User: The target is a DUF4258 domain-containing protein from an Anaerolineae bacterium.

Target sequence: MTHIIRAHNIDYIVRVHALDNMRERFISDELVIKTLEEGELIEQAHGNDLCELHYFDDYFQEIVVIRVAVNEPQKAIITVIDDTRPKKE

Starting nanobody, numbered sequentially along the chain: QVKLEESGGGLVQAGGSLRLSCAASGRTSGIKAMGWFRQTPGKERELVAAIWFYDGSTHYADSVKGRFTISRDNAKSTVYLQMNSLKPEDTAVYYCAAKVAGRRDNYWGPGTQVTVSS

Structure prediction before any mutation:
């Protein structure tokens, strides 16, 4: 079944490898949407846009870093990465 | 330093029900989400159900929607998986997992076997 995330009023098809990583890392659709809508474009190459969100989660007292790679011609989310730095004990 | 322990697995006939429990202990205040994964031999683990602790939102794999329900004890870091209308295809080792703030990798339980016979 196809997984779709709607951001900026555009439907993006989530590719299988991106969806697998979201599921393995407990990355919600809402966080991906937030990354696409509020994140910063940090790279554009070969039809792929890389968006990065730095989000301060005041409940858990951490800066969450999410990266989403999108192929805009195909409207496909190709990579989702949680790049939040672990806290030292 | 979160320890997860599953219980409630076993043998059940097709059409039956089981309830899995996952108790988290240790430094549980940082748990952001918990979920159930399952794995059959020779395949990668697949997410079955997840619950996010902040808002109680849930997610289910398509193969279990309408049959399985994930829930949480509000007072404890314990999650449950109610499995109804079980099918032989649901046979797997079920693992509890927790995403914890400040940690890159999930914490995992040792797993509990669920076997659904015809």
């Amino acid at each position: 079944m196809t997984h779709i995330i709607r951001a900026h009023n555009i439907d993006y098809i989530v590719r299988v490898h991106a969806l697998d990583n979201m599921r393995e890392r407990f990355i919600s659709d809402e966080l991906v949407i937030k990354t696409l809508e509020e994140g910063e474009l940090i790279e554009q190459a070969h039809g792929n846009d890389l968006c990065e969100l730095h989000y301060f989660d005041d409940y858990f007292q951490e800066i969450v870093v999410i990266r989403v790679a999108v192929n805009e011609p195909q409207k496909a989310i190709i990579t989702v990465i949680d790049d939040t730095r672990p806290k030292k004990e | 330093q979160v320890k997860l322990e599953e219980s409630g697995g076993g043998l059940v006939q097709a059409g039956g029900s089981l309830r899995l429990s996952c108790a988290a202990s240790g430094r549980t205040s940082g748990i952001k989400a918990m979920g159930w994964f399952r794995q059959t031999p020779g395949k990668e683990r697949e997410l079955v159900a997840a619950i996010w602790f902040y808002d109680g939102s849930t997610h289910y794999a398509d193969s279990v929607k309408g049959r399985f329900t994930i829930s949480r004890d509000n007072a404890k870091s314990t999650v449950y998986l109610q499995m109804n209308s079980l099918k032989p295809e649901d046979t797997a080792v079920y693992y509890c997992a927790a995403k914890v703030a400040g940690r890159r990798d999930n914490y995992w339980g040792p797993g509990t076997q669920v076997t659904v016979s015809s």

Model: All structures and binding outcomes here come from computation, not measurement.

User: True or false: the nanobody variant with K32->R, R104->P and N106->M is predicted to outperform the starting design.

Model: False, it is predicted to underperform badly, so the start remains the running best. Originally, K32 meets the target's F60 and E62, R104 hydrogen-bonds through its backbone to target R25, and N106 touches target F26 and the E24 backbone. The variant has no reliable bound structure, and no single substitution can be blamed.

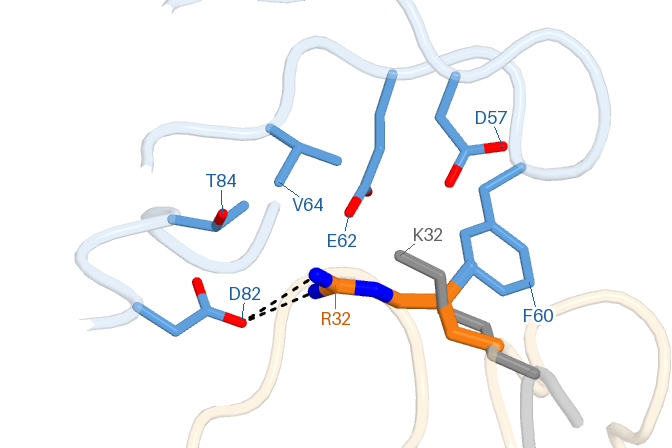
K32->R near target D57, F60 and E62, with the old side chain gray, the new one orange and target residues blue. These views use one predicted model apiece and draw its polar contacts as dashes; some don't hold up in repeat predictions, and the text doesn't count them.

User: Is the variant with A97->W and R103->N modelled as a tighter or looser binder than the running best?

Model: Much looser. The binder's A97 rests against target F26, while its R103 has no lasting contact. Tryptophan may crowd F26, though the substitutions come together and the new arrangement is uncertain.

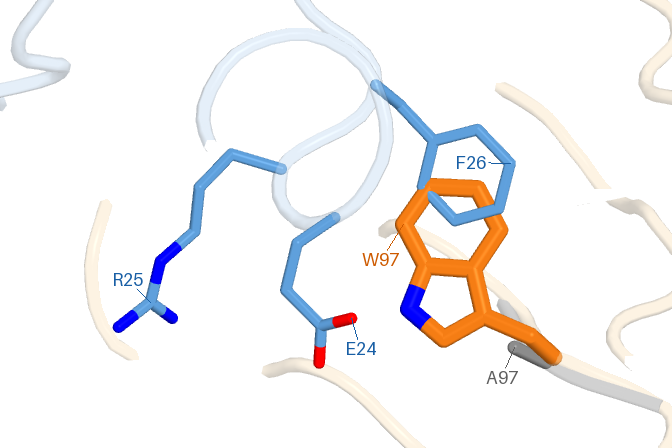
A97->W laid onto the earlier design's pose, beside target E24, R25 and F26.

User: Is K32->R with D105->E a predicted improvement or regression?

Model: A regression. R32 keeps target F60 and E62 and adds a salt bridge to D57, while E105 preserves the bridge to target R25. Binder R104 gains a bridge to target D83, but binder K99 loses its hydrogen bond to the R25 backbone. That loss may outweigh the added charge pairs.

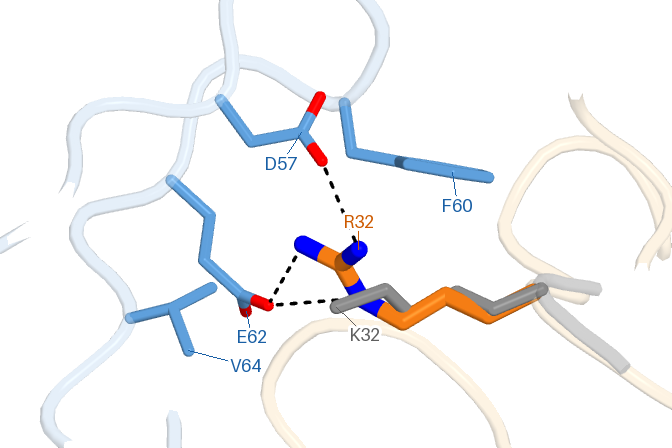
K32->R among target D57, F60, E62 and V64.

User: Would A33->L, G102->S and D105->E together be expected to bind better or worse?

Model: Far worse. In the running best, A33 touches target F26, the G102 backbone hydrogen-bonds to target E62 and K87, and D105 pairs with target R25. Leucine may be too long, or serine may distort the loop, but no dependable pose emerges to settle it.

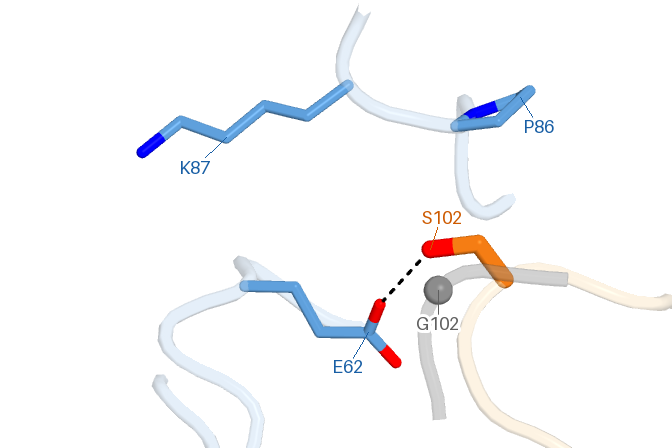
G102->S beside target E62, P86 and K87.

User: True or false: K99->R with A101->R is predicted to beat the running best.

Model: False, it falls far behind. R99 retains lysine's contacts with target R25, F26 and D82, but brings its charge near R25. R101 adds contacts with target F60 and E62, yet sits near target K87, which loses its backbone hydrogen bond to binder G102. Repulsion between positive charges is a plausible cause.

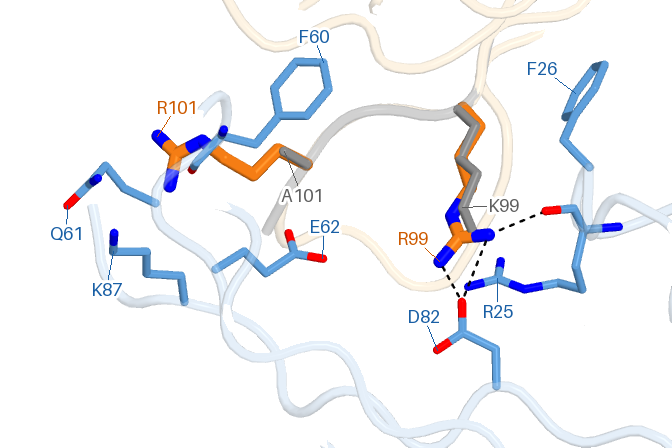
K99->R and A101->R with target R25, F26, F60, E62, D82 and K87.

User: Does K32->L with G35->W give tighter or looser computed binding?

Model: Much looser. Leucine cannot reproduce K32's salt bridge to target E62, and tryptophan adds great bulk where G35 just grazes target F26. Either could explain why the variant finds no convincing placement.

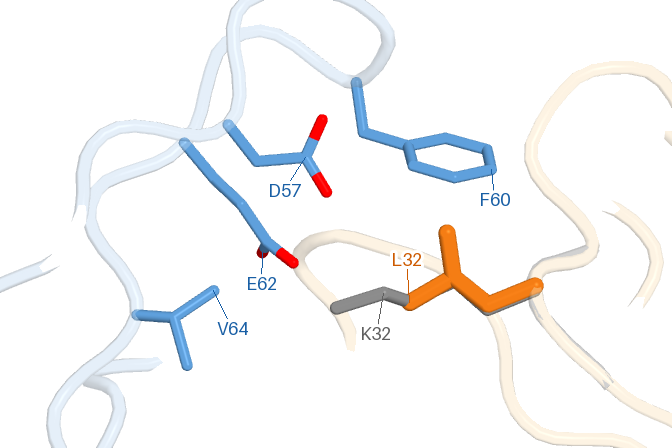
K32->L laid onto the earlier design's pose, near target D57, F60 and E62.

User: Is S57->T an improvement or a regression in predicted binding?

Model: Neither; it performs on par and is not kept. This CDR2 position makes no stable target contact as serine or threonine.

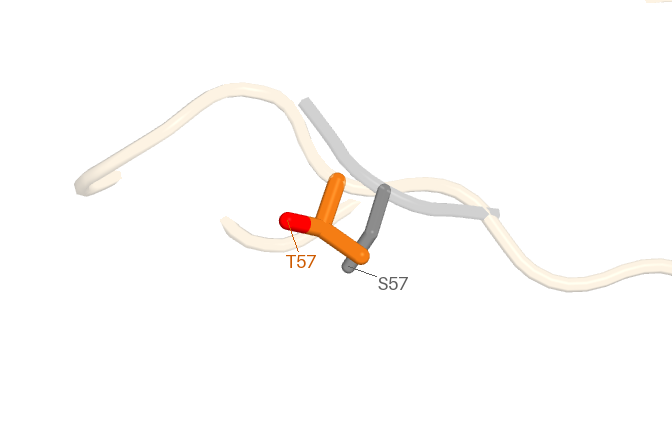
S57->T, with no target residue close enough to draw.

User: Is K99->F expected to bind better or worse?

Model: Far worse. K99 lies against target F26, hydrogen-bonds to the R25 backbone and forms a salt bridge with D82. Phenylalanine offers a nonpolar surface but neither polar interaction, which probably explains the lack of a well-defined complex.

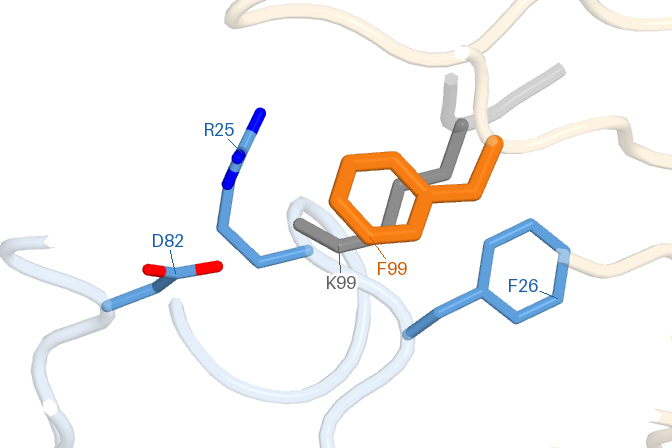
K99->F beside target R25, F26 and D82.

User: True or false: A101->P would outperform the running best in the predictions.

Model: False, it underperforms by a wide margin. Proline touches target F60 just as alanine does, but the neighbouring binder G102 loses its backbone hydrogen bond to target K87. Proline's ring restricts the backbone and may pull CDR3 out of alignment.

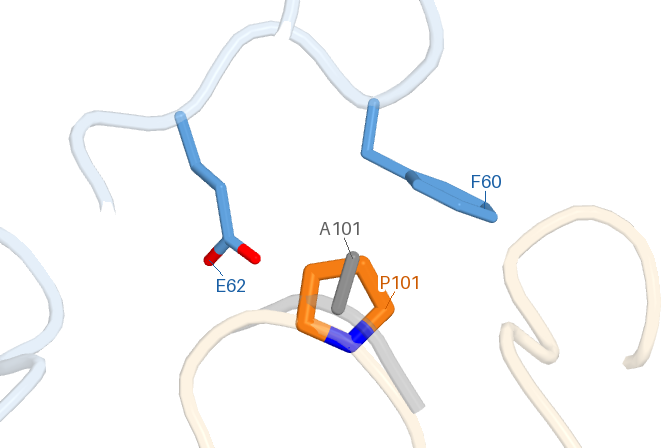
A101->P next to target F60 and E62.

User: Is the T58->L variant modelled as tighter or looser?

Model: Neither; predicted affinity roughly matches the running best, which stays unchanged. Neither side chain engages the target consistently.

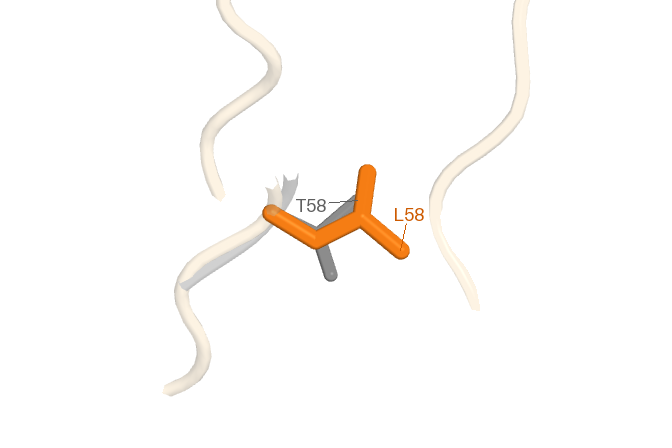
T58->L, with no target residue within drawing range.

User: Does A97->L come out as a computed improvement or regression?

Model: A large regression. Alanine's methyl group sits against target F26, and with leucine no trustworthy pose remains. Together with the earlier tryptophan variant, this suggests room for only a small side chain.

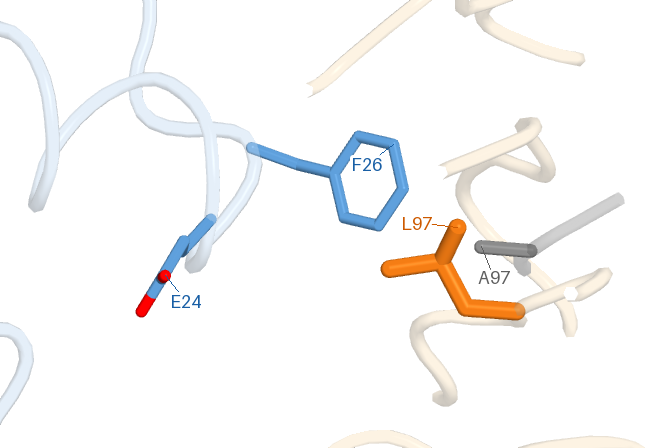
A97->L beside target E24 and F26.

User: Would the variant with A98->V, G102->D and R103->E bind better or worse?

Model: Worse, by prediction. Position 98 still only brushes target F26, and 103 still lacks a steady partner. D102 leans on target K87 but loses glycine's backbone hydrogen bonds to E62 and K87, while binder R27 ends up near the like-charged target K88. Glycine's flexibility may matter, though this variant does not isolate it.

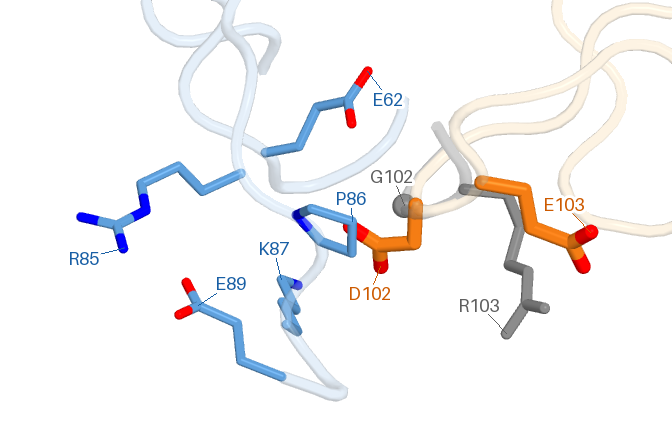
G102->D and R103->E near target E62, K87 and E89.

User: True or false: G35->D with G102->E is expected to outperform the running best.

Model: False, it is expected to do much worse. Aspartate puts a charge where G35 skims the nonpolar target F26, and glutamate replaces the glycine bonded to target E62 and K87. Both could hurt, but the new contacts cannot be established.

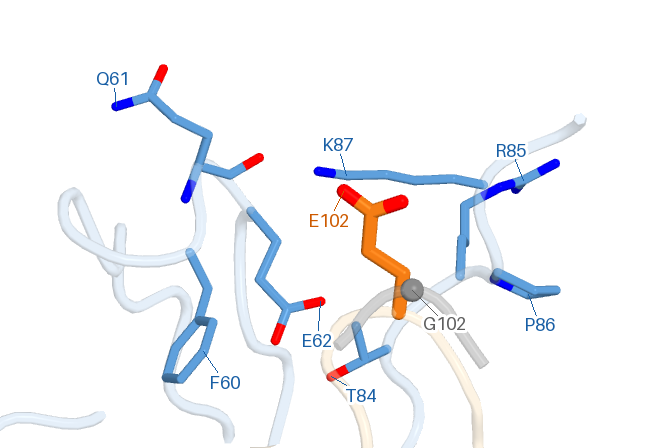
G102->E laid onto the earlier design's pose, near target E62, P86 and K87.

User: Is predicted binding tighter or looser with S29->D and A101->P?

Model: Much looser. Beforehand, S29 lightly touches target F60 and A101 rests on it; afterwards, the binding geometry is unresolved. Proline is already damaging alone, so aspartate's effect is unclear.

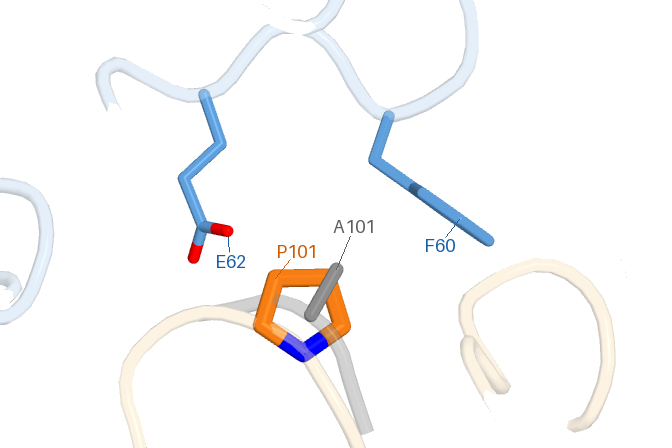
A101->P with target F60 and E62.

User: Is F53->L with Y54->H a predicted improvement or regression?

Model: An improvement, and both substitutions enter the running best. Y54 has no steady contact, whereas H54 settles against target Y59. Position 53 has no regular partner either way. The smaller ring may fit better against that tyrosine, although the two substitutions are not separated.

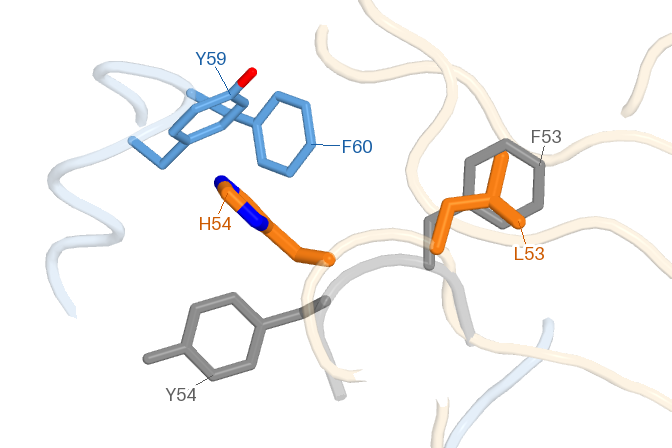
Y54->H and F53->L near target Y59 and F60.

User: Would adding A33->V make modelled binding better or worse?

Model: Better, and it is carried forward. Both alanine and valine contact target F26, and valine's compact branch probably fills the space beside the ring more fully. The gain comes despite binder W52 losing contact with target S28.

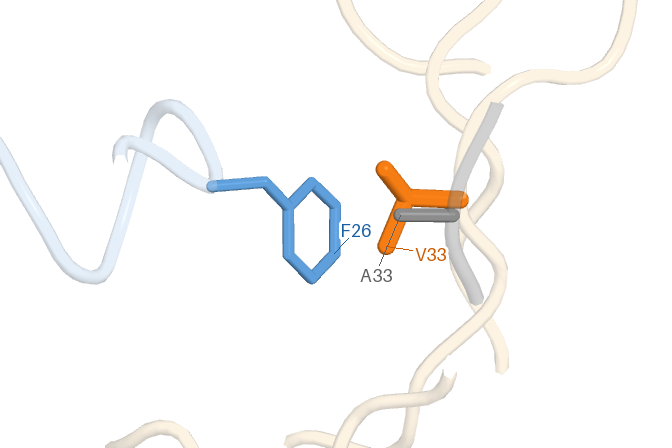
A33->V beside target F26.

User: True or false: D55->K, T58->L and R103->V together are predicted to outperform this running best.

Model: True, and all three are kept. R103 only grazes target E89 beforehand, and none of the new side chains holds a target contact. Elsewhere, binder W52 regains target S28 and binder H54 reaches target F60. The benefit may be indirect, since contacts at the substituted positions do not explain it.

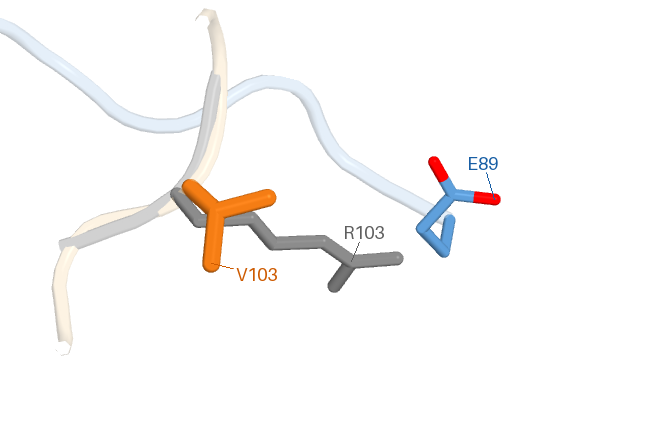
R103->V near target E89.

User: Is the variant with G30->E, K99->Y and N106->H computed to be tighter or looser?

Model: Far looser, so it is dropped. G30 scarcely meets target F60, but K99 and N106 both flank target F26 and hydrogen-bond to the nearby backbone. Tyrosine also cannot keep the salt bridge to target D82. The result echoes K99->F, though without a credible pose the blame cannot be divided.

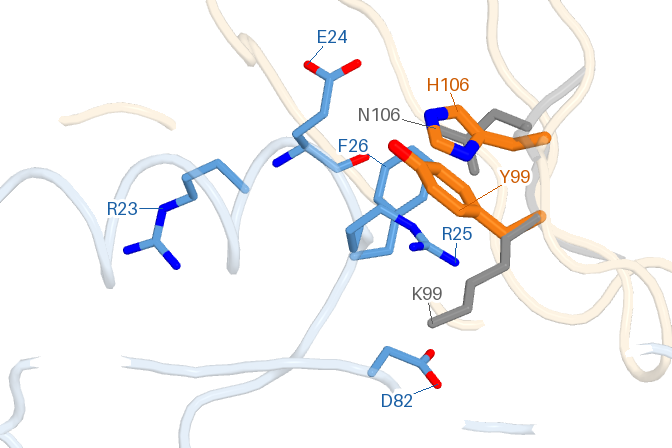
K99->Y and N106->H laid onto the earlier design's pose, near target E24, R25, F26 and D82.

User: Which design is best overall?

Model: The one carrying A33->V, F53->L, Y54->H, D55->K, T58->L and R103->V. It is predicted to bind far better than the start, with a confidently modelled interface.

Final sequence: QVKLEESGGGLVQAGGSLRLSCAASGRTSGIKVMGWFRQTPGKERELVAAIWLHKGSLHYADSVKGRFTISRDNAKSTVYLQMNSLKPEDTAVYYCAAKVAGVRDNYWGPGTQVTVSS

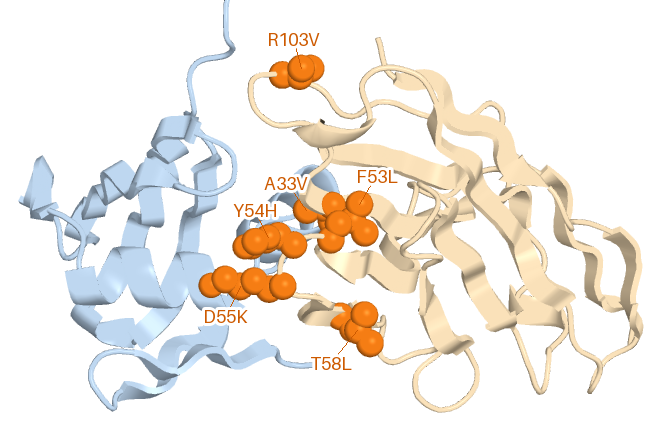
The whole final complex, with the target pale blue, the binder pale orange and side chains that differ from the start as orange spheres.

User: What does this target want from a binder?

Model: The predictions favor a snug nonpolar pocket around target F26, formed by binder V33, F37, A50, W52 and A97. Valine suits 33, while 97 does best staying small. Binder K99 and N106 add hydrogen bonds to the neighbouring target backbone, and K99 pairs with target D82.

Around target Y59 and F60, the favored binder residues are H54, A101 and K32, which also pairs with target E62. Glycine at 102 supplies backbone hydrogen bonds to target E62 and K87. Binder positions 53, 55, 57, 58 and 103 tolerate change.

The predictions argue against bulk at 97, an aromatic ring at 99 and proline at 101. With less certainty, because the substitutions come in combinations, they also disfavor replacing binder G35 or G102 and placing arginines at 99 and 101, near target R25 and K87.